Interviewer: What is the target, and what are the two starting sequences?

Designer: It is a DUF952 domain-containing protein from a Chloroflexota bacterium, and the stretch used here may be just one domain of it. The binder is a 65-residue minibinder, two helices joined by a loop.

Interviewer: Here they are, then.

Target: MVVHTLQTLRYGDLIYHILPRADWKTAKKTGDYRPASLESQGFIHFSRAEQVLQVAENFYSGMKDLLLLTVAVDKLKDEVRYEDLLGEGQFFPHLYGPLNLDAVVAVDQFSLDDTGKFALPQKA

Starting binder: SEEARERAKEIVKEAIQPLHEAREEVHEALEENEDDDELERIERRLDIMIEDLMMLFLLLDARRR

This is the structural model for those sequences.
Amino acid sequence: MVVHTLQTLRYGDLIYHILPRADWKTAKKTGDYRPASLESQGFIHFSRAEQVLQVAENFYSGMKDLLLLTVAVDKLKDEVRYEDLLGEGQFFPHLYGPLNLDAVVAVDQFSLDDTGKFALPQKA
Amino acid sequence: SEEARERAKEIVKEAIQPLHEAREEVHEALEENEDDDELERIERRLDIMIEDLMMLFLLLDARRR
């Protein structure tokens, strides 16, 4: 399968974001989520389902009180582009605008499991 | 060398955690002093530094040799 560098709908309709609980609390107060990357890079970093755990292990090791947002792409007000900015063959979803909170379809605690590893939240 | 890249990558990863901790402390202070413009600016700068370190990690993680 050839993956396009911009705007592909073949990855599925859900994307994921790890953030501290405190940042989610702030976003709910203000009505949308505007992390620093939106200002400094022009987009919000998201992950495909299969990318979440590697992101957690690489960037959030040792963190407490993390949440995992599940976001429906078709509910977003701004454009998602799947981009491989480093040219390494891994395409990540990037949201080019603030996250409208009504696109968030699940908010789960994102913590270490009994073995000390990050694990995706279990659903029914 | 490949070993030097792996050592640098580990150092960058280890640097991210203390910045997260500093950022959490600034955020807690802002919850108590919502109108503190200096703390807001410091929090934003910490967020940017964390994002930059994450990008550096990815650059070092990329196999080039």

Where on the target does the binder sit?

Designer: On a patch built from several pieces of the target: a helix with A22, D23, K25 and T26, another running from A36 to Q41, and the stretch from E57 through F59 into a loop, Y60 to M63. L86 and E88 lie at one edge. So it mixes greasy surface, such as F59 and M63, with charges: D23 and E39 are acidic, K25 is basic.

In the starting design, helix 1 of the binder places K13 by the target's E57 and N58, H20 by F59, Y60 and M63, and R23 against D23. Helix 2 brings R44 to the target's E39, and M54, F57 and L58 to F59. All of this is computed: the structures are models, and whether each edit helps or hurts binding is a prediction that no experiment has checked.

Interviewer: The first mutant is R23K + I48L. What do the old residues do?

Designer: The binder's R23 forms a salt bridge with the target's D23, and I48 lies near A36 and S40 with little real contact. The mutant is expected to be a stronger binder, so it becomes the running best. K23 keeps the salt bridge, while L48 now packs against the target's A36. A better-filled greasy contact there may help, though the two edits aren't separated, and H20 and M54 both lose their contact with the target's Y60.

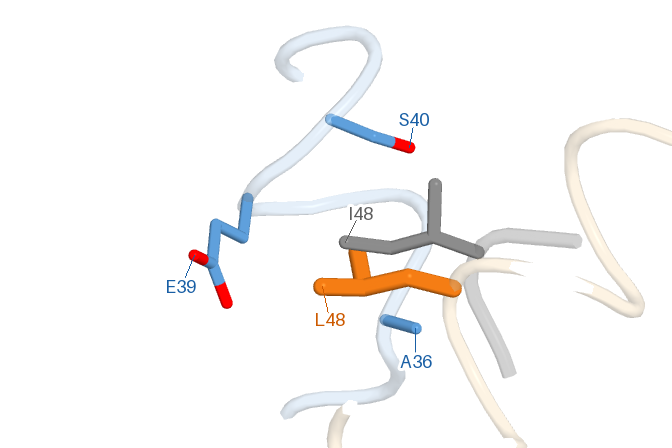
I48L on the binder, with the old side chain in gray, the new one in orange and the target's A36, E39 and S40 in blue. Dashes in these pictures mark polar contacts in a single prediction; the text counts only contacts that most of the models share.

Interviewer: Next, K13Y + R44F.

Designer: K13 on the binder hydrogen-bonds to the backbone of the target's E57, and R44 makes a salt bridge with E39. Computed binding goes down, and the running best stays. Y13 keeps the hydrogen bond and adds contact with N58. F44 still touches A36 and E39 but has no charge to offer E39, which is a plausible part of the loss.

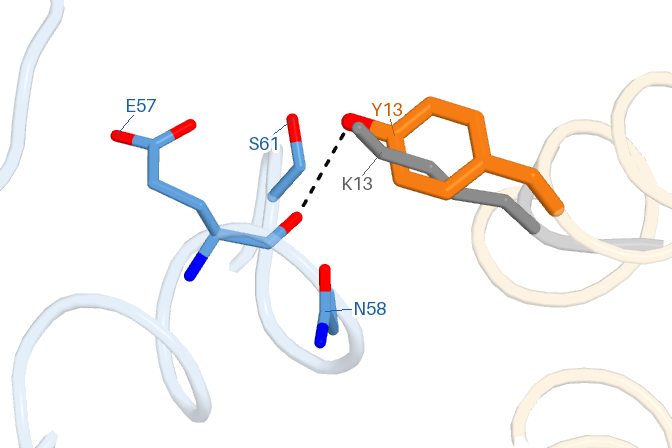
K13Y on the binder, beside the target's E57, N58 and S61.

Interviewer: Now K13E + F57V. What is at stake at position 57?

Designer: The binder's F57 packs against the target's N58 and F59, and K13 still holds the backbone of E57. This mutant is expected to be a weaker binder, and it isn't carried forward. E13 finds no lasting partner on the target, and V57 reaches F59 but no longer N58. The lost hydrogen bond and the smaller side chain could each contribute.

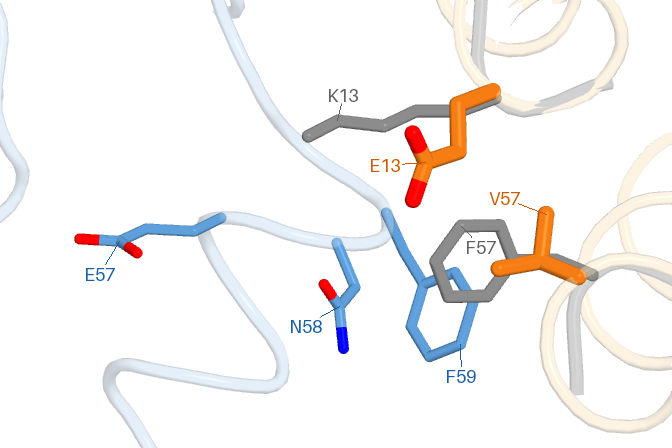
K13E and F57V on the binder, with the target's E57, N58 and F59.

Interviewer: Then H27A + R44L + L48K.

Designer: H27 rests on the target's A22, R44 pairs with E39, and L48 covers A36. Computed binding goes down, so the running best is unchanged. A27 and K48 are left with only marginal contact, and L44 with none that lasts. H20 regains its hydrogen bond to the backbone of F59 and its contact with Y60, but that doesn't make up the difference. Losing the charge pair with E39 is one likely cost among three edits.

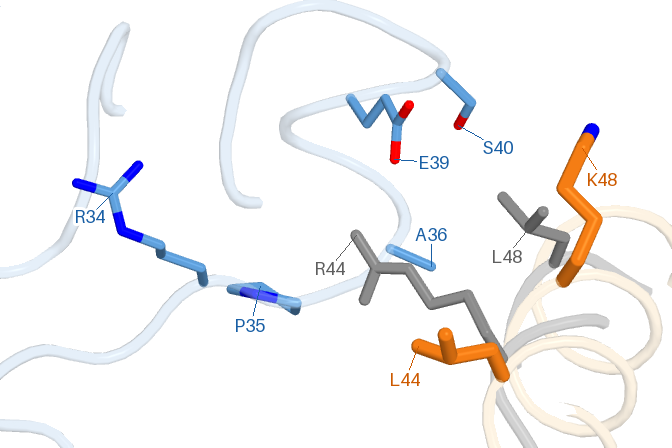
R44L and L48K on the binder, near the target's R34, P35, A36, E39 and S40.

Interviewer: D47Y + M54L comes next. Does D47 have a partner?

Designer: Not a favorable one. The binder's D47 sits close to the target's D23, acid near acid, while M54 packs on F59. Even so, computed binding goes down sharply, and the running best stays. The model no longer places this mutant on the site with any confidence, so there are no new contacts to interpret. Tyrosine's bulk at 47 may be hard to fit, but that is a guess.

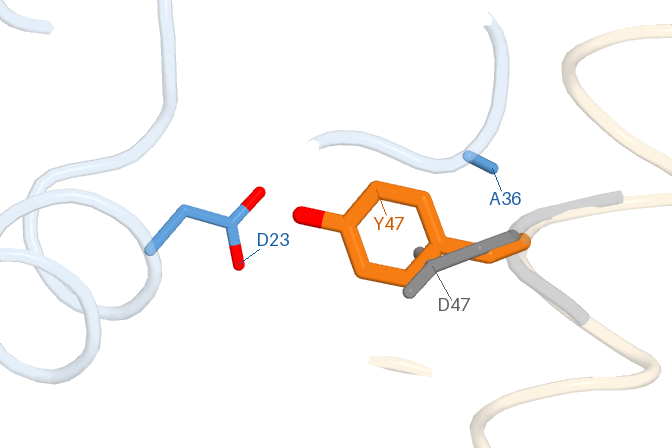
D47Y laid onto the earlier design's pose, with the target's D23 and A36.

Interviewer: And R44F + D47I + R64Y?

Designer: R44 holds the target's E39, D47 is again near D23, and R64 only grazes L86. The mutant is expected to be a much weaker binder and is set aside. Its placement is too uncertain to read contacts from. Giving up the charge opposite E39 probably doesn't help, but the three edits can't be told apart.

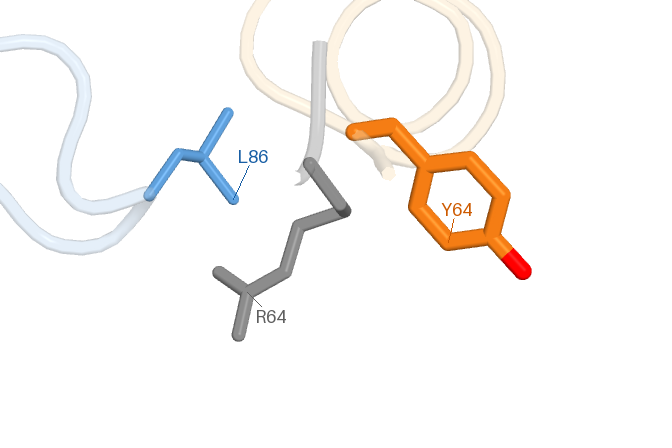
R64Y laid onto the earlier design's pose, with the target's L86.

Interviewer: What about R44L + A62E + R64K?

Designer: R44 has its salt bridge with the target's E39, A62 packs on E88, and R64 makes slight contact with L86. Computed binding goes down by a large margin, leaving the running best in place. Again the model can't settle on a reliable pose. E62 would bring a negative charge toward the target's own acidic E88, a reasonable suspect alongside the loss of R44.

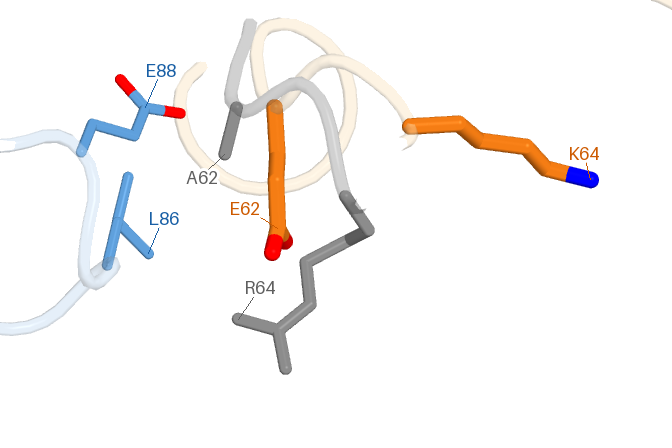
A62E and R64K on the binder, near the target's L86 and E88.

Interviewer: Next is K13N + F57L + D61Q.

Designer: K13 bonds to the backbone of E57, F57 covers the target's N58 and F59, and D61 is just within reach of E88. This one is expected to be a weaker binder, and the running best holds. Q61 gains a hydrogen bond to N58, and the binder's E51 gains one to Q41. Against that, N13 barely meets N58, L57 keeps only F59, and contacts from Q17 and A62 disappear. The new polar contacts seem not to repay those losses.

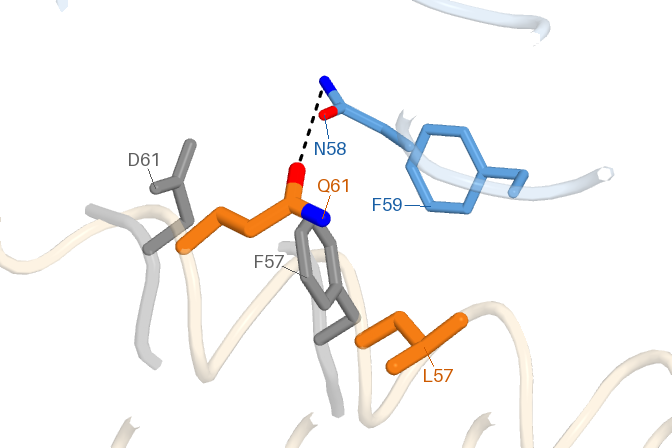
F57L and D61Q on the binder, with the target's N58 and F59.

Interviewer: E24Q + E51M?

Designer: E24 has no lasting contact with the target, whereas E51 packs on A36 and S37. Computed binding goes down, and the mutant is dropped. Q24 is as idle as E24 was. M51 touches S37 and H45 but can't offer the charge or hydrogen bonding of an acid in a fairly polar spot, which may explain the drop.

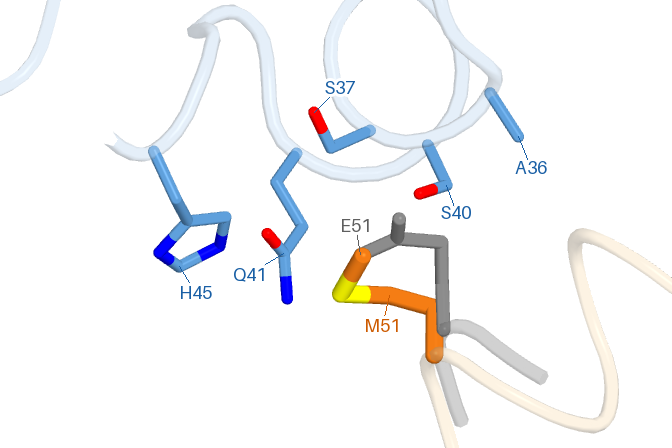
E51M on the binder, among the target's A36, S37, S40, Q41 and H45.

Interviewer: Then K13L + F57I.

Designer: The old pair is the same as before: K13 on the backbone of E57, F57 over the target's N58 and F59. The mutant is expected to be a weaker binder, and the running best doesn't change. L13 can't make the hydrogen bond and hardly touches N58, while I57 stays on F59 but loses N58. A smaller, non-aromatic side chain at 57 probably covers less, as with valine and leucine.

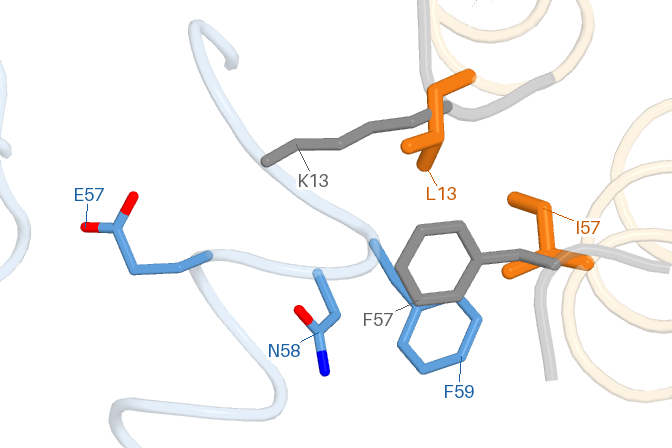
K13L and F57I on the binder, with the target's E57, N58 and F59.

Interviewer: Q17F + M54R puts an aromatic on one helix and a charge on the other. What do the old residues touch?

Designer: Q17 packs on the target's G62, and M54 on F59. Computed binding goes up by a wide margin, and this mutant becomes the running best. F17 covers M63 as well as G62. R54 hydrogen-bonds to the backbone of F59 and packs on both F59 and Y60. Arginine can combine a polar contact with coverage of aromatic rings, and phenylalanine suits greasy M63, but the gain belongs to the pair.

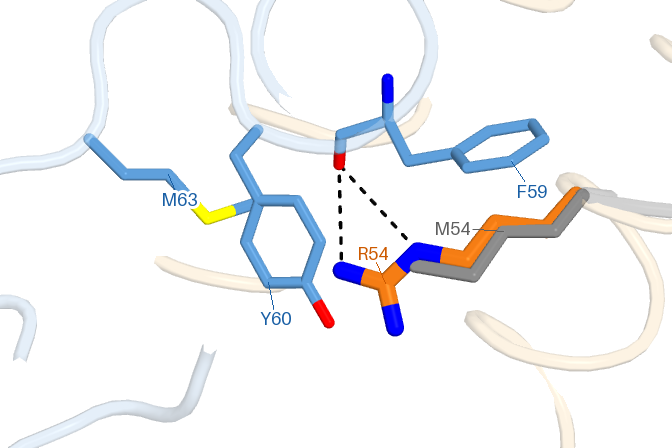
M54R on the binder, with the target's F59, Y60 and M63.

Interviewer: Now R44H + M55N.

Designer: In the new running best, R44 hydrogen-bonds to the backbone of the target's R34 as well as pairing with E39, and M55 lies near Q41. The mutant is expected to be a weaker binder, so it goes no further. H44 keeps a hydrogen bond to E39 but loses R34, and N55 gains one to Q41. Elsewhere, the salt bridge from E31 to K25 and R54's bond to the F59 backbone are gone. Histidine is shorter than arginine and less reliably charged, a likely handicap.

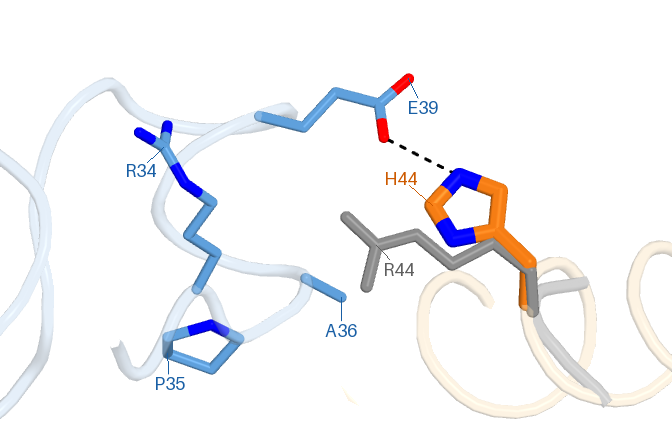
R44H on the binder, near the target's R34, P35, A36 and E39.

Interviewer: K13R + R44W + D47F?

Designer: K13 holds the E57 backbone and packs on N58, R44 has its two partners, R34 and E39, and D47 remains near the target's D23. Computed binding goes down steeply, and the running best stands. No trustworthy pose emerges. Two large aromatics replace charged residues here, and the loss of R44's pairing is the simplest suspicion.

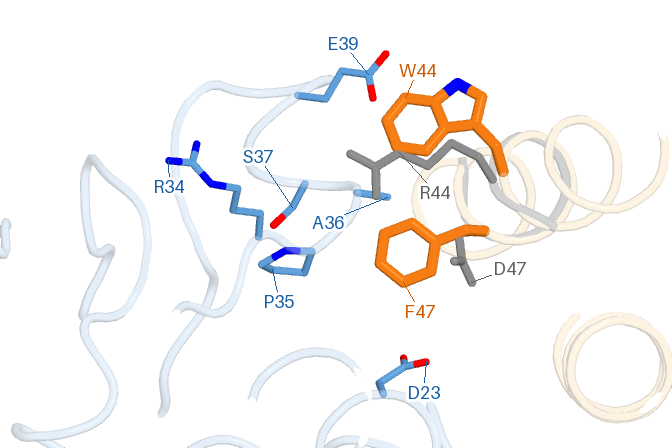
R44W and D47F laid onto the earlier design's pose, with the target's D23, R34, P35, A36, S37 and E39.

Interviewer: Next, L48Y + L59F.

Designer: L48 packs on the target's A36 and E39, and L59 slightly touches L86. This mutant is expected to be a far weaker binder, and it is left behind. Yet Y48 covers A36, E39 and S40 and hydrogen-bonds to E39, while F59 on the binder merely loses its faint contact. The contacts don't explain so large a fall.

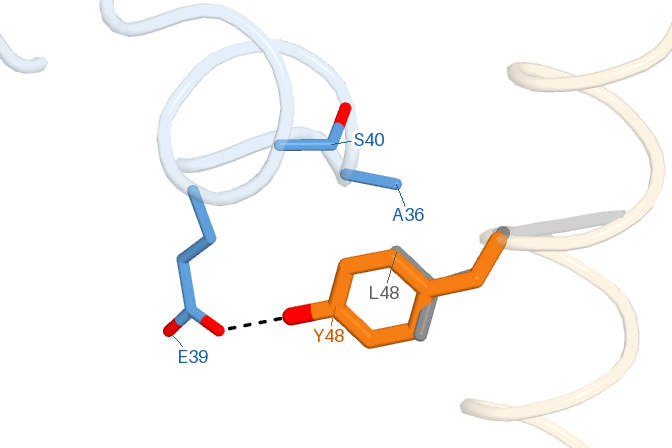
L48Y on the binder, with the target's A36, E39 and S40.

Interviewer: D47A + E51D + L58M?

Designer: D47 is the acid near the target's D23, E51 packs on S37 and hydrogen-bonds to H45, and L58 packs on F59 and L86. Computed binding goes up, making this the running best. A47 removes the like charge and sits lightly by A36. D51 packs on A36 and S37 and hydrogen-bonds to S40 and Q41, while M58 keeps L58's contacts. Relief from the repulsion at 47 is a fair inference, but the edits share the credit.

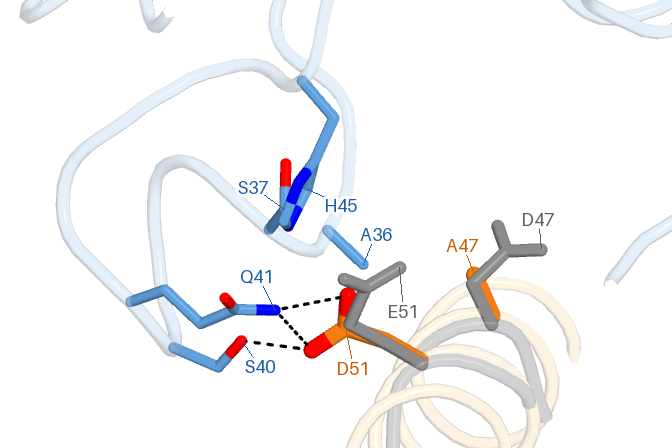
D47A and E51D on the binder, among the target's A36, S37, S40, Q41 and H45.

Interviewer: Then H20Q + E34P + R54M.

Designer: H20 packs on the target's P20 and M63, E34 in the binder's loop touches nothing lasting, and R54 holds the F59 backbone while covering F59 and Y60. Computed binding goes down heavily, and the running best is kept. Q20 retains only M63, M54 only F59, and K13 loses its bond to E57. Losing R54's polar contact is a probable factor, though P34 could also disturb the loop.

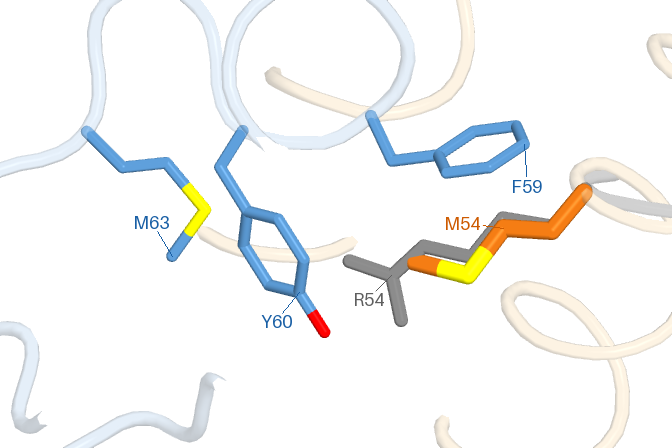
R54M on the binder, with the target's F59, Y60 and M63.

Interviewer: And D51E + M55V?

Designer: D51 packs on A36 and S37 with hydrogen bonds to S40 and Q41, and M55 packs on the target's Q41. Computed binding stays about level, so the running best remains. E51 keeps the packing but hydrogen-bonds to H45 instead, and V55 still covers Q41. Either acid seems able to find a polar partner here.

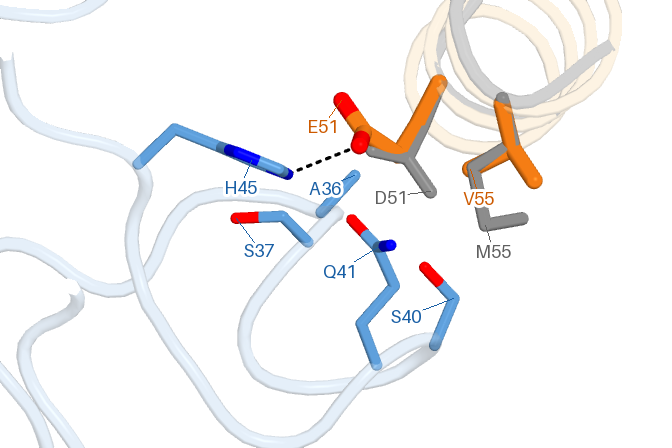
D51E and M55V on the binder, among the target's A36, S37, S40, Q41 and H45.

Interviewer: So which design ends up on top?

Designer: The D47A + E51D + L58M mutant, which also carries R23K, I48L, Q17F and M54R. It is expected to be a far stronger binder than the start, and its modelled pose is confident.

Final binder: SEEARERAKEIVKEAIFPLHEAKEEVHEALEENEDDDELERIERRLALMIDDLRMLFMLLDARRR

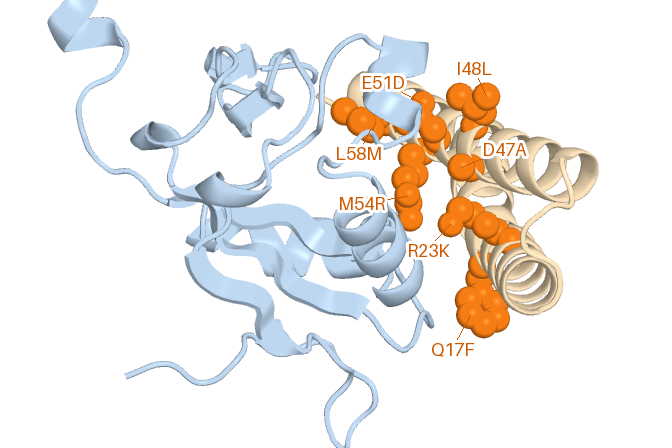
The whole final complex, target in pale blue and binder in pale orange, with the side chains that differ from the start as orange spheres.

Interviewer: What does this target want from a binder?

Designer: The predictions favor a greasy center with charges placed around it. Toward the target's F59, Y60 and M63, they favor phenylalanine at 17 and arginine at 54, though those arrived together. Position 57 favors phenylalanine: valine, leucine and isoleucine all lose N58, and every mutant carrying them falls, always with a change at 13 as well.

Around that center, charge should answer charge. Arginine at 44 faces the target's E39, and no mutant replacing it holds up, although other edits were always present. Lysine or arginine at 23 can pair with D23, and lysine at 13 suits the backbone of E57. An acid at 51 suits the polar stretch from S37 to H45, with aspartate and glutamate looking interchangeable.

What to avoid is less certain, because the edits came in groups. Large or greasy residues at 47 appear only in mutants that fall sharply, whereas alanine sits in the best design. At 48, leucine is favored over lysine or tyrosine, and at 62 a small residue looks safer than an acid near the target's E88.